A lone tryptophan, set in a β-strand, was the most distinctive residue of the site. The target was a bacterial BrnT family toxin, and the binder a nanobody, numbered sequentially along its chain rather than by an antibody scheme.

Target sequence: MEFEWDESKRTTNIAKHGLDFLDVWEAFHNLLLVRKDTRKEYGEDRWQGIGMIEDQIVVVVFTVRSSDKVRIISLRKANKHERQGYERFRNEKENLKNPVEPNPEDERS

Starting nanobody: EVQLVESGGGLVQAGGSLRLSCVASGIDISDYALAWYRQPPGNERDWVATIVGSLTDYADSVKGRFTVSRDNAKNTLYLQMNSLEPEDTATYYCWDGDSNIWGQGTLVTVSS

The predicted pose of the binder on its target:
Amino acid sequence: MEFEWDESKRTTNIAKHGLDFLDVWEAFHNLLLVRKDTRKEYGEDRWQGIGMIEDQIVVVVFTVRSSDKVRIISLRKANKHERQGYERFRNEKENLKNPVEPNPEDERS
Amino acid sequence: EVQLVESGGGLVQAGGSLRLSCVASGIDISDYALAWYRQPPGNERDWVATIVGSLTDYADSVKGRFTVSRDNAKNTLYLQMNSLEPEDTATYYCWDGDSNIWGQGTLVTVSS
Repeated sequence: MEFEWDESKRTTNIAKHGLDFLDVWEAFHNLLLVRKDTRKEYGEDRWQGIGMIEDQIVVVVFTVRSSDKVRIISLRKANKHERQGYERFRNEKENLKNPVEPNPEDERS
Repeated sequence: EVQLVESGGGLVQAGGSLRLSCVASGIDISDYALAWYRQPPGNERDWVATIVGSLTDYADSVKGRFTVSRDNAKNTLYLQMNSLEPEDTATYYCWDGDSNIWGQGTLVTVSS
């Protein structure tokens, strides 16, 4: 997976949020809660996901350029609600050893 | 209500191929990240593949053999599995990473 960005946006992001796009690869190794951002018409599909860089839970906004290339738009610290959602989701994934799956559909006969 | 229903599993000889399907309802899959996981007998559920828009990513153990895709008109996620090995034997699950909803799973058994 390859990452690209606007260098002026990288500089602004460091100044605003203290986070460097150069570290974004780490967030993509543990990215969760990924959804399309439909709040505005952006002229291209934008995605938002929550991940972790070192010990910091972060929100990454990105676009998909190709099957293996992502453009980074912004990178910020997660707020309280986002952190709580990420932690809950992570705990559920860590308990996958003995999942209880959906109801069987077998009541037919 | 979000539901995911997997199908296409079965018994196949090593070197064979299968295509799994996951039909979604209650969400528009074009707006979310979707993934395939698998659980080998007696083991943890392992990540297999993820799709976000046109972006795809795969576990190292399946790269070059498995392909994730989707048909937005059918609201269906696919996993094409080629060159199957006995180690691919598992129950395969699709997963919606936004709602944390899993399907019931479909069993794939690869015989040597």

Every structure and binding change here came from a computational prediction, and none was measured.

## Step 1: positions 55 and 56

Variant p.Leu55Lys + p.Thr56Ser was predicted to lower affinity and was set aside. In CDR2, Leu55 had rested against target Met1, Val64, Asp68 and Val70, while Thr56 made a backbone hydrogen bond with target Ser67. The variant could not be placed reliably. A charge on that mostly greasy patch may have been costly, although neither mutation was tested alone.

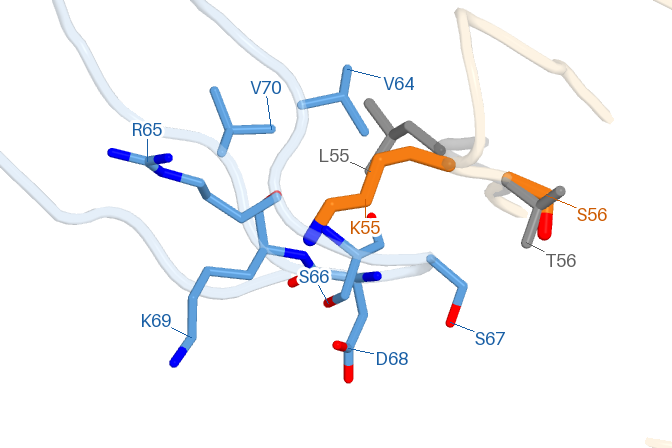
Mutations p.Leu55Lys + p.Thr56Ser laid onto the earlier pose near target Val64, Ser67, Asp68 and Val70, with old side chains gray, new ones orange and target residues blue. Only one of the repeated predictions is pictured each time, with dashes for its possible hydrogen bonds; the text counts only contacts that most of the models share.

## Step 2: position 31

Relative to the starting design, p.Asp31Trp weakened the predicted association and was dropped. Asp31, in CDR1, had held target Lys36 through packing, a backbone hydrogen bond and a salt bridge. No trustworthy pose emerged with tryptophan, which is bulky and cannot supply the complementary charge.

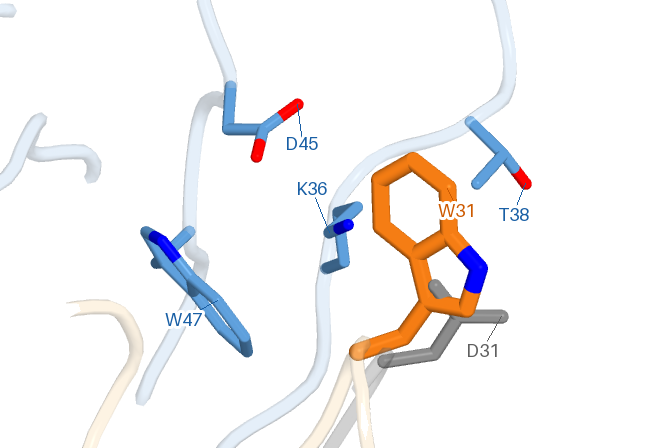
Mutation p.Asp31Trp laid onto the earlier pose near target Lys36 and Trp47.

## Step 3: position 33

With p.Ala33Gly, predicted affinity rose sharply, making this the best design so far. Ala33, in CDR1, had leaned on target Val34, whereas glycine formed a backbone hydrogen bond with it. Removing the methyl group probably let the chains settle together. The binder shifted: its Asp96 gained a backbone hydrogen bond with target Arg35, and its Tyr37 replaced Asn100 against target Phe89.

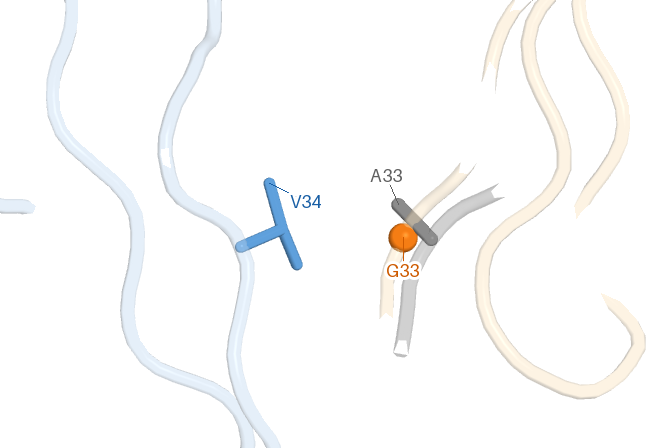
Mutation p.Ala33Gly beside target Val34.

## Step 4: positions 52, 57 and 98

The p.Val52Ile + p.Asp57Arg + p.Asp98Trp variant, modelled with the target, seemed a stronger binder and was carried forward. In CDR2, Ile52 kept valine's contacts with target Val34, Trp47 and Phe62, while Arg57 stayed against target Met1 and added a hydrogen bond to the Phe28 backbone. In CDR3, Trp98 traded a salt bridge with target Arg35 for broad packing across Leu33, Val34, Arg35 and Ile50.

Covering that largely nonpolar surface plausibly helped, but no single mutation could be credited. The pose also moved, undoing the new Tyr37 and Asp96 contacts and returning binder Asn100 to target Phe89.

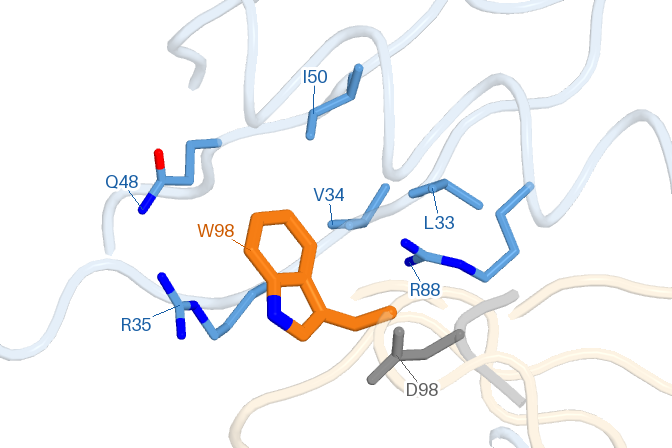
Mutation p.Asp98Trp among target Leu33, Val34, Arg35 and Ile50.

## Step 5: positions 28 and 98

With p.Asp28Thr + p.Trp98Tyr, binding was expected to stay about level, and neither mutation was kept. Position 28, in CDR1, had no stable contact before or after. Tyr98 lost target Ile50 but still covered Leu33, Val34 and Arg35, so a smaller aromatic ring apparently sufficed.

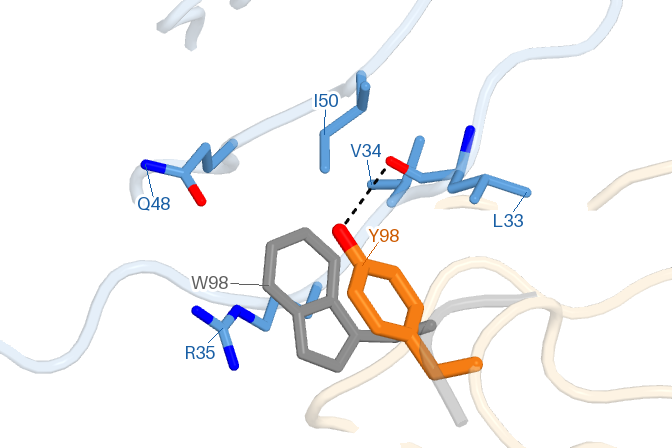
Mutation p.Trp98Tyr near target Leu33, Val34, Arg35 and Ile50.

## Step 6: positions 98 and 99

For p.Trp98Phe + p.Ser99Asn, the predicted effect was roughly neutral, so the design stayed unchanged. In a shifted pose, Phe98 retained only target Val34 and Arg35, perhaps the essential part of the ring's footprint. Neighboring position 99 had no lasting contact with either side chain.

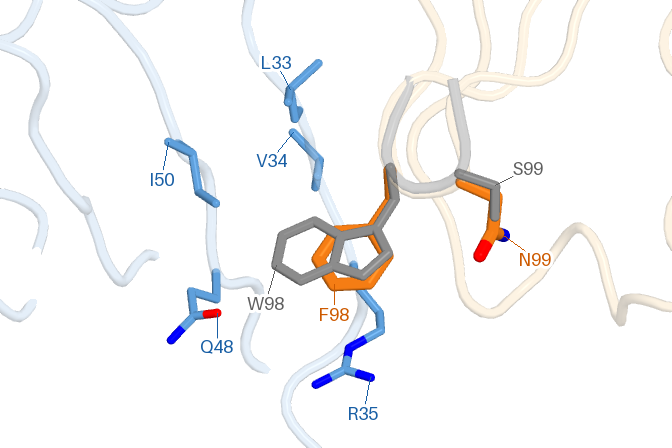
Mutations p.Trp98Phe + p.Ser99Asn near target Leu33, Val34 and Arg35.

## Step 7: positions 52 and 57

Variant p.Ile52Arg + p.Arg57Ile was predicted to lower affinity greatly and was discarded. Its pose was too uncertain for contacts to be read. Arg52 would bring a charge into the hydrophobic cluster of target Val34, Trp47 and Phe62, and Ile57 could not make arginine's side-chain hydrogen bond to target Phe28. Either could have contributed.

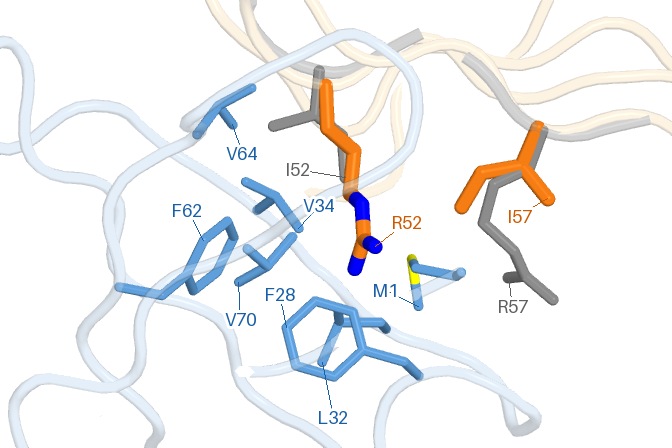
Mutations p.Ile52Arg + p.Arg57Ile laid onto the earlier pose near target Met1, Phe28, Val34 and Phe62.

## Step 8: positions 30, 52 and 56

Relative to the best design so far, p.Ser30Asp + p.Ile52Val + p.Thr56Ile weakened the modelled association and was not retained. In CDR1, Asp30 replaced serine's backbone hydrogen bond to target Lys36 with a salt bridge. Val52 and Ile56 kept their predecessors' partners. However, the pose moved and binder Arg57 lost its bond to target Phe28. The new salt bridge was evidently not enough, though the cause of the decline remained unclear.

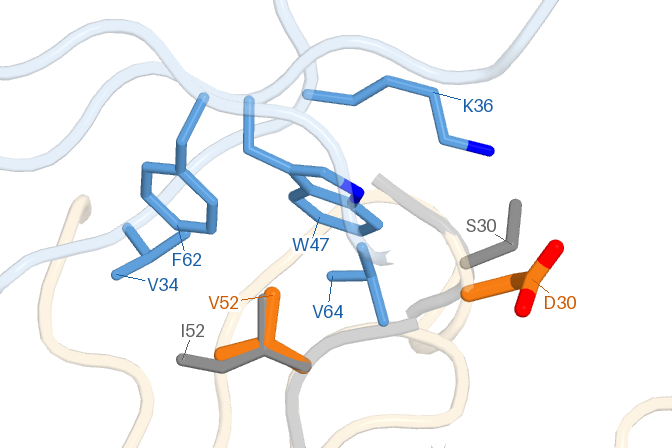
Mutations p.Ser30Asp + p.Ile52Val near target Val34, Lys36, Trp47 and Phe62.

## Step 9: positions 52 and 98

With p.Ile52Leu + p.Trp98Tyr, predicted affinity fell steeply, and the pair was dropped. Leu52 touched the same cluster as isoleucine. Tyr98 lost target Leu33 and Ile50 but hydrogen-bonded to Arg35, and binder Ser30 lost its bond to target Lys36. Because Tyr98 had been tolerated in step 5, suspicion fell on leucine's different branching, or on the combination.

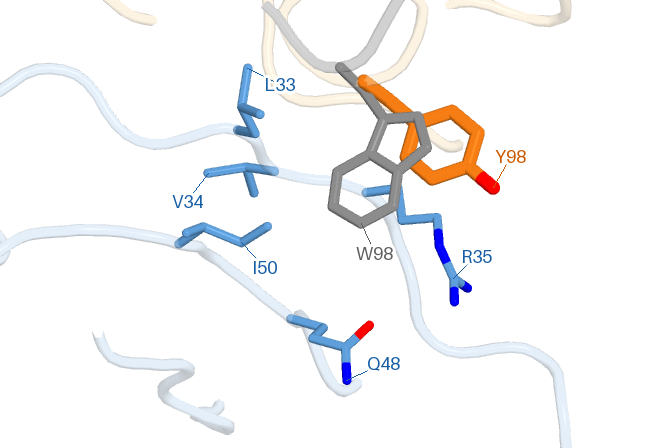
Mutation p.Trp98Tyr beside target Val34 and Arg35.

## Step 10: position 97

The p.Gly97Arg variant seemed about the same as a binder in the model and was not adopted. This CDR3 glycine had only grazed target Leu33, whereas arginine hydrogen-bonded to the backbones of target Leu32 and Asn98. As the pose shifted, binder Arg57 exchanged its bond to target Phe28 for a salt bridge with Asp68, and binder Arg45 and Trp102 left target Leu96. Gains and losses may have cancelled.

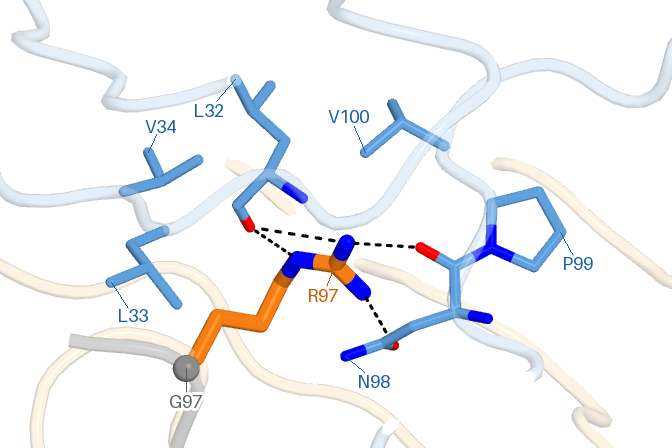
Mutation p.Gly97Arg near target Leu32, Leu33 and Asn98.

## Step 11: position 100

With p.Asn100Tyr, binding was expected to remain about level, so asparagine stayed. Both CDR3 side chains lay against Phe89 on the target's helix. Tyrosine replaced a hydrogen bond to target Glu92 with one to the Gly85 backbone, apparently an even exchange.

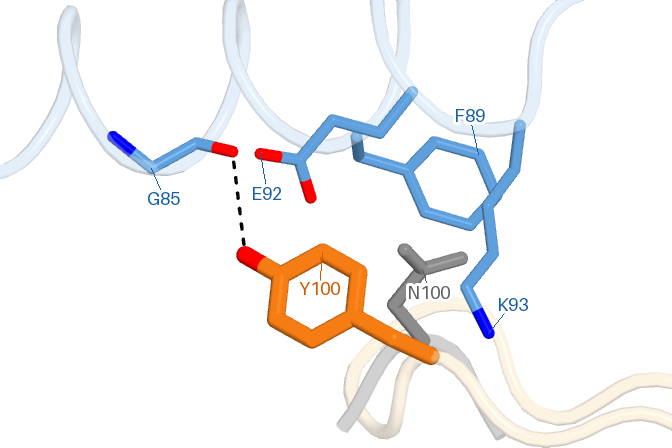
Mutation p.Asn100Tyr near target Gly85, Phe89 and Glu92.

## Step 12: positions 34 and 99

For p.Leu34Met + p.Ser99Asn, the predicted effect was favorable, and both mutations were carried forward. Position 34, in CDR1, made no stable target contact before or after. Asn99 merely brushed target Phe89, and binder Ser30 lost its bond to target Lys36. The contacts did not explain the gain.

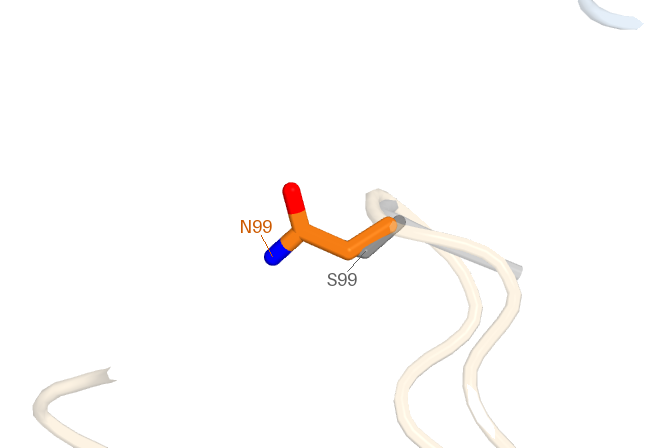
Mutation p.Ser99Asn, with no target residue close enough to be drawn.

## Step 13: positions 57 and 98

Variant p.Arg57Asp + p.Trp98Glu was predicted to lower affinity greatly and was set aside. Asp57 still touched target Met1 but lost the bond to the Phe28 backbone, presumably because a carboxylate cannot donate to a carbonyl. Glu98 formed a salt bridge with target Arg35 while abandoning Leu33, Val34 and Ile50. As in step 4, the arginine and aromatic pair outperformed two acids.

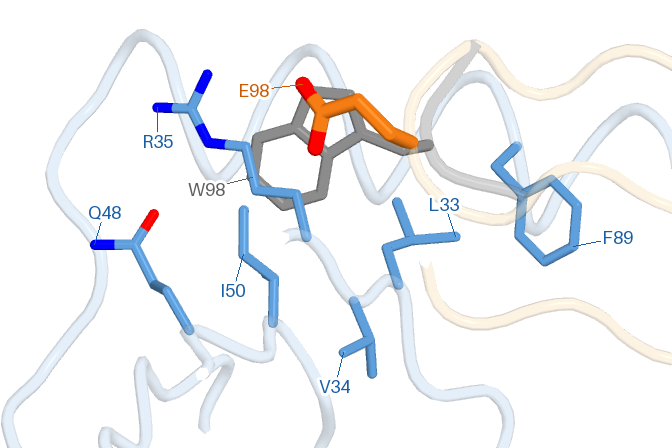
Mutation p.Trp98Glu near target Leu33, Val34, Arg35 and Ile50.

## Step 14: positions 95 and 97

Relative to the best design so far, p.Trp95Val + p.Gly97Ser strengthened the predicted association and took its place. At the base of CDR3, Trp95 had lain on target Leu31 and Leu33, whereas Val95 met Phe89. Ser97 went beyond glycine's light touch, packing against target Leu33 and Phe89 and hydrogen-bonding to the Leu32 backbone.

Binder Tyr37 and Trp102 also reached target Phe89, and Trp98 reached target Gln48, although Asn100 lost its bond to target Glu92. Removing the bulky ring may have let the binder close around Phe89, but the two mutations were not separated.

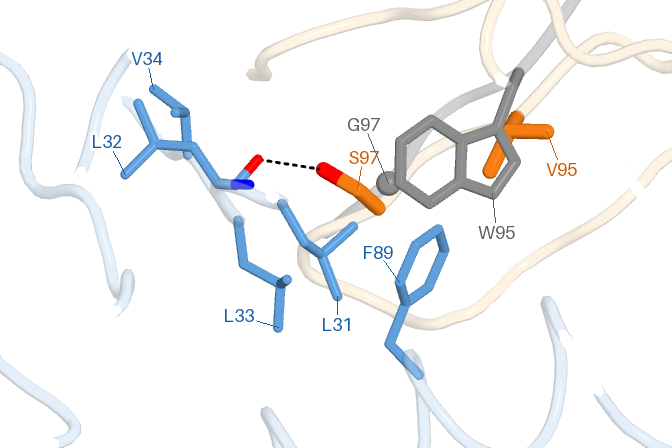
Mutations p.Trp95Val + p.Gly97Ser among target Leu31, Leu32, Leu33 and Phe89.

## Step 15: position 52

With p.Ile52Met, predicted affinity fell, so isoleucine stayed. Methionine still contacted target Val34, Trp47 and Phe62. Binder Ser30 regained its bond to target Lys36, but Ser97 lost its bond to target Leu32. Together with step 9, this suggested that shape mattered as well as hydrophobicity, with the compact, β-branched isoleucine fitting better than a flexible chain.

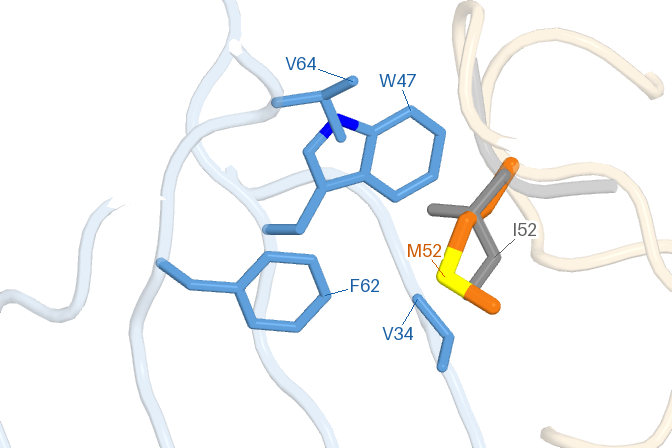
Mutation p.Ile52Met against target Val34, Trp47 and Phe62.

## Step 16: position 30

The p.Ser30Thr variant, modelled in complex, seemed much the same as a binder and was not kept. Both residues only skimmed target Lys36 and Trp47, probably leaving the extra methyl group little to do. Binder Ser97 moved its hydrogen bond from the target's Leu32 backbone to that of Val34 and left Leu33.

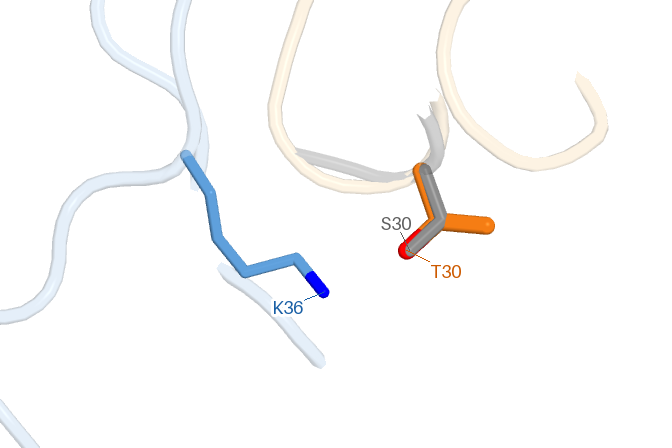
Mutation p.Ser30Thr beside target Lys36.

## Step 17: position 33

With p.Gly33Arg, binding was expected to decrease, and glycine was retained. Arginine preserved the backbone bond with target Val34 and added packing there, while binder Glu44 gained a salt bridge with target Lys97. However, binder Tyr37, Arg57 and Ser97 lost their links to target Phe89, Phe28 and Leu32, respectively. As with alanine, a side chain here seemed to disturb the wider fit.

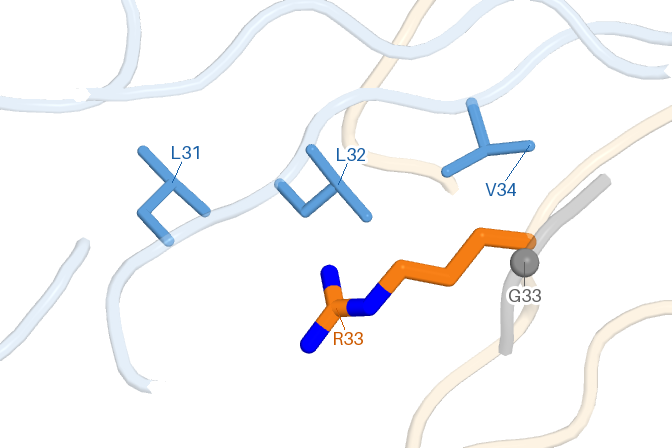
Mutation p.Gly33Arg near target Leu31, Leu32 and Val34.

## What the predictions favored

The best design overall came from step 14 and carried p.Ala33Gly + p.Leu34Met + p.Val52Ile + p.Asp57Arg + p.Trp95Val + p.Gly97Ser + p.Asp98Trp + p.Ser99Asn. It was predicted to bind far better than the start, with a confidently modelled interface.

Final nanobody: EVQLVESGGGLVQAGGSLRLSCVASGIDISDYGMAWYRQPPGNERDWVATIIGSLTRYADSVKGRFTVSRDNAKNTLYLQMNSLEPEDTATYYCVDSWNNIWGQGTLVTVSS

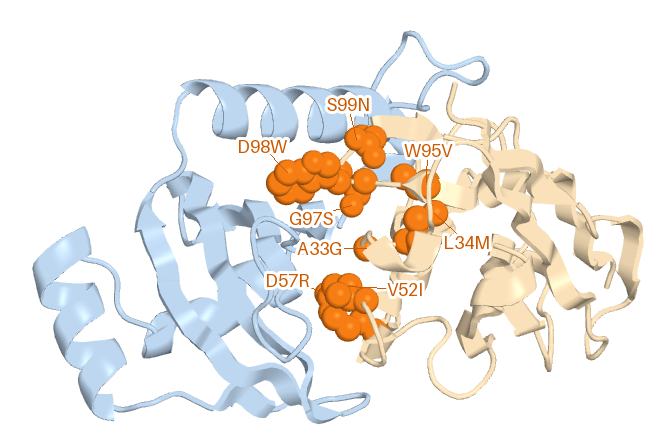
The whole final complex, with the target pale blue, the binder pale orange and side chains that differ from the start as orange spheres.

Along the target strand from Leu32 to Lys36, the predictions favored close backbone contact, with glycine at binder position 33, aspartate at 31 facing Lys36, and an aromatic ring at 98 over Val34 and Arg35. In CDR2, they favored isoleucine at 52 against target Val34, Trp47 and Phe62, leucine at 55 against Val64 and Val70, and arginine at 57 reaching the Phe28 backbone. Around target Phe89, they favored the small pair Val95 and Ser97, flanked by framework Tyr37 and Trp102.

They disfavored side chains at binder position 33, tryptophan at 31 and methionine at 52. On the less direct evidence of combined mutations, they also disfavored leucine at 52, positive charges at 52 or 55, and acids at 57 and 98, even when a salt bridge formed.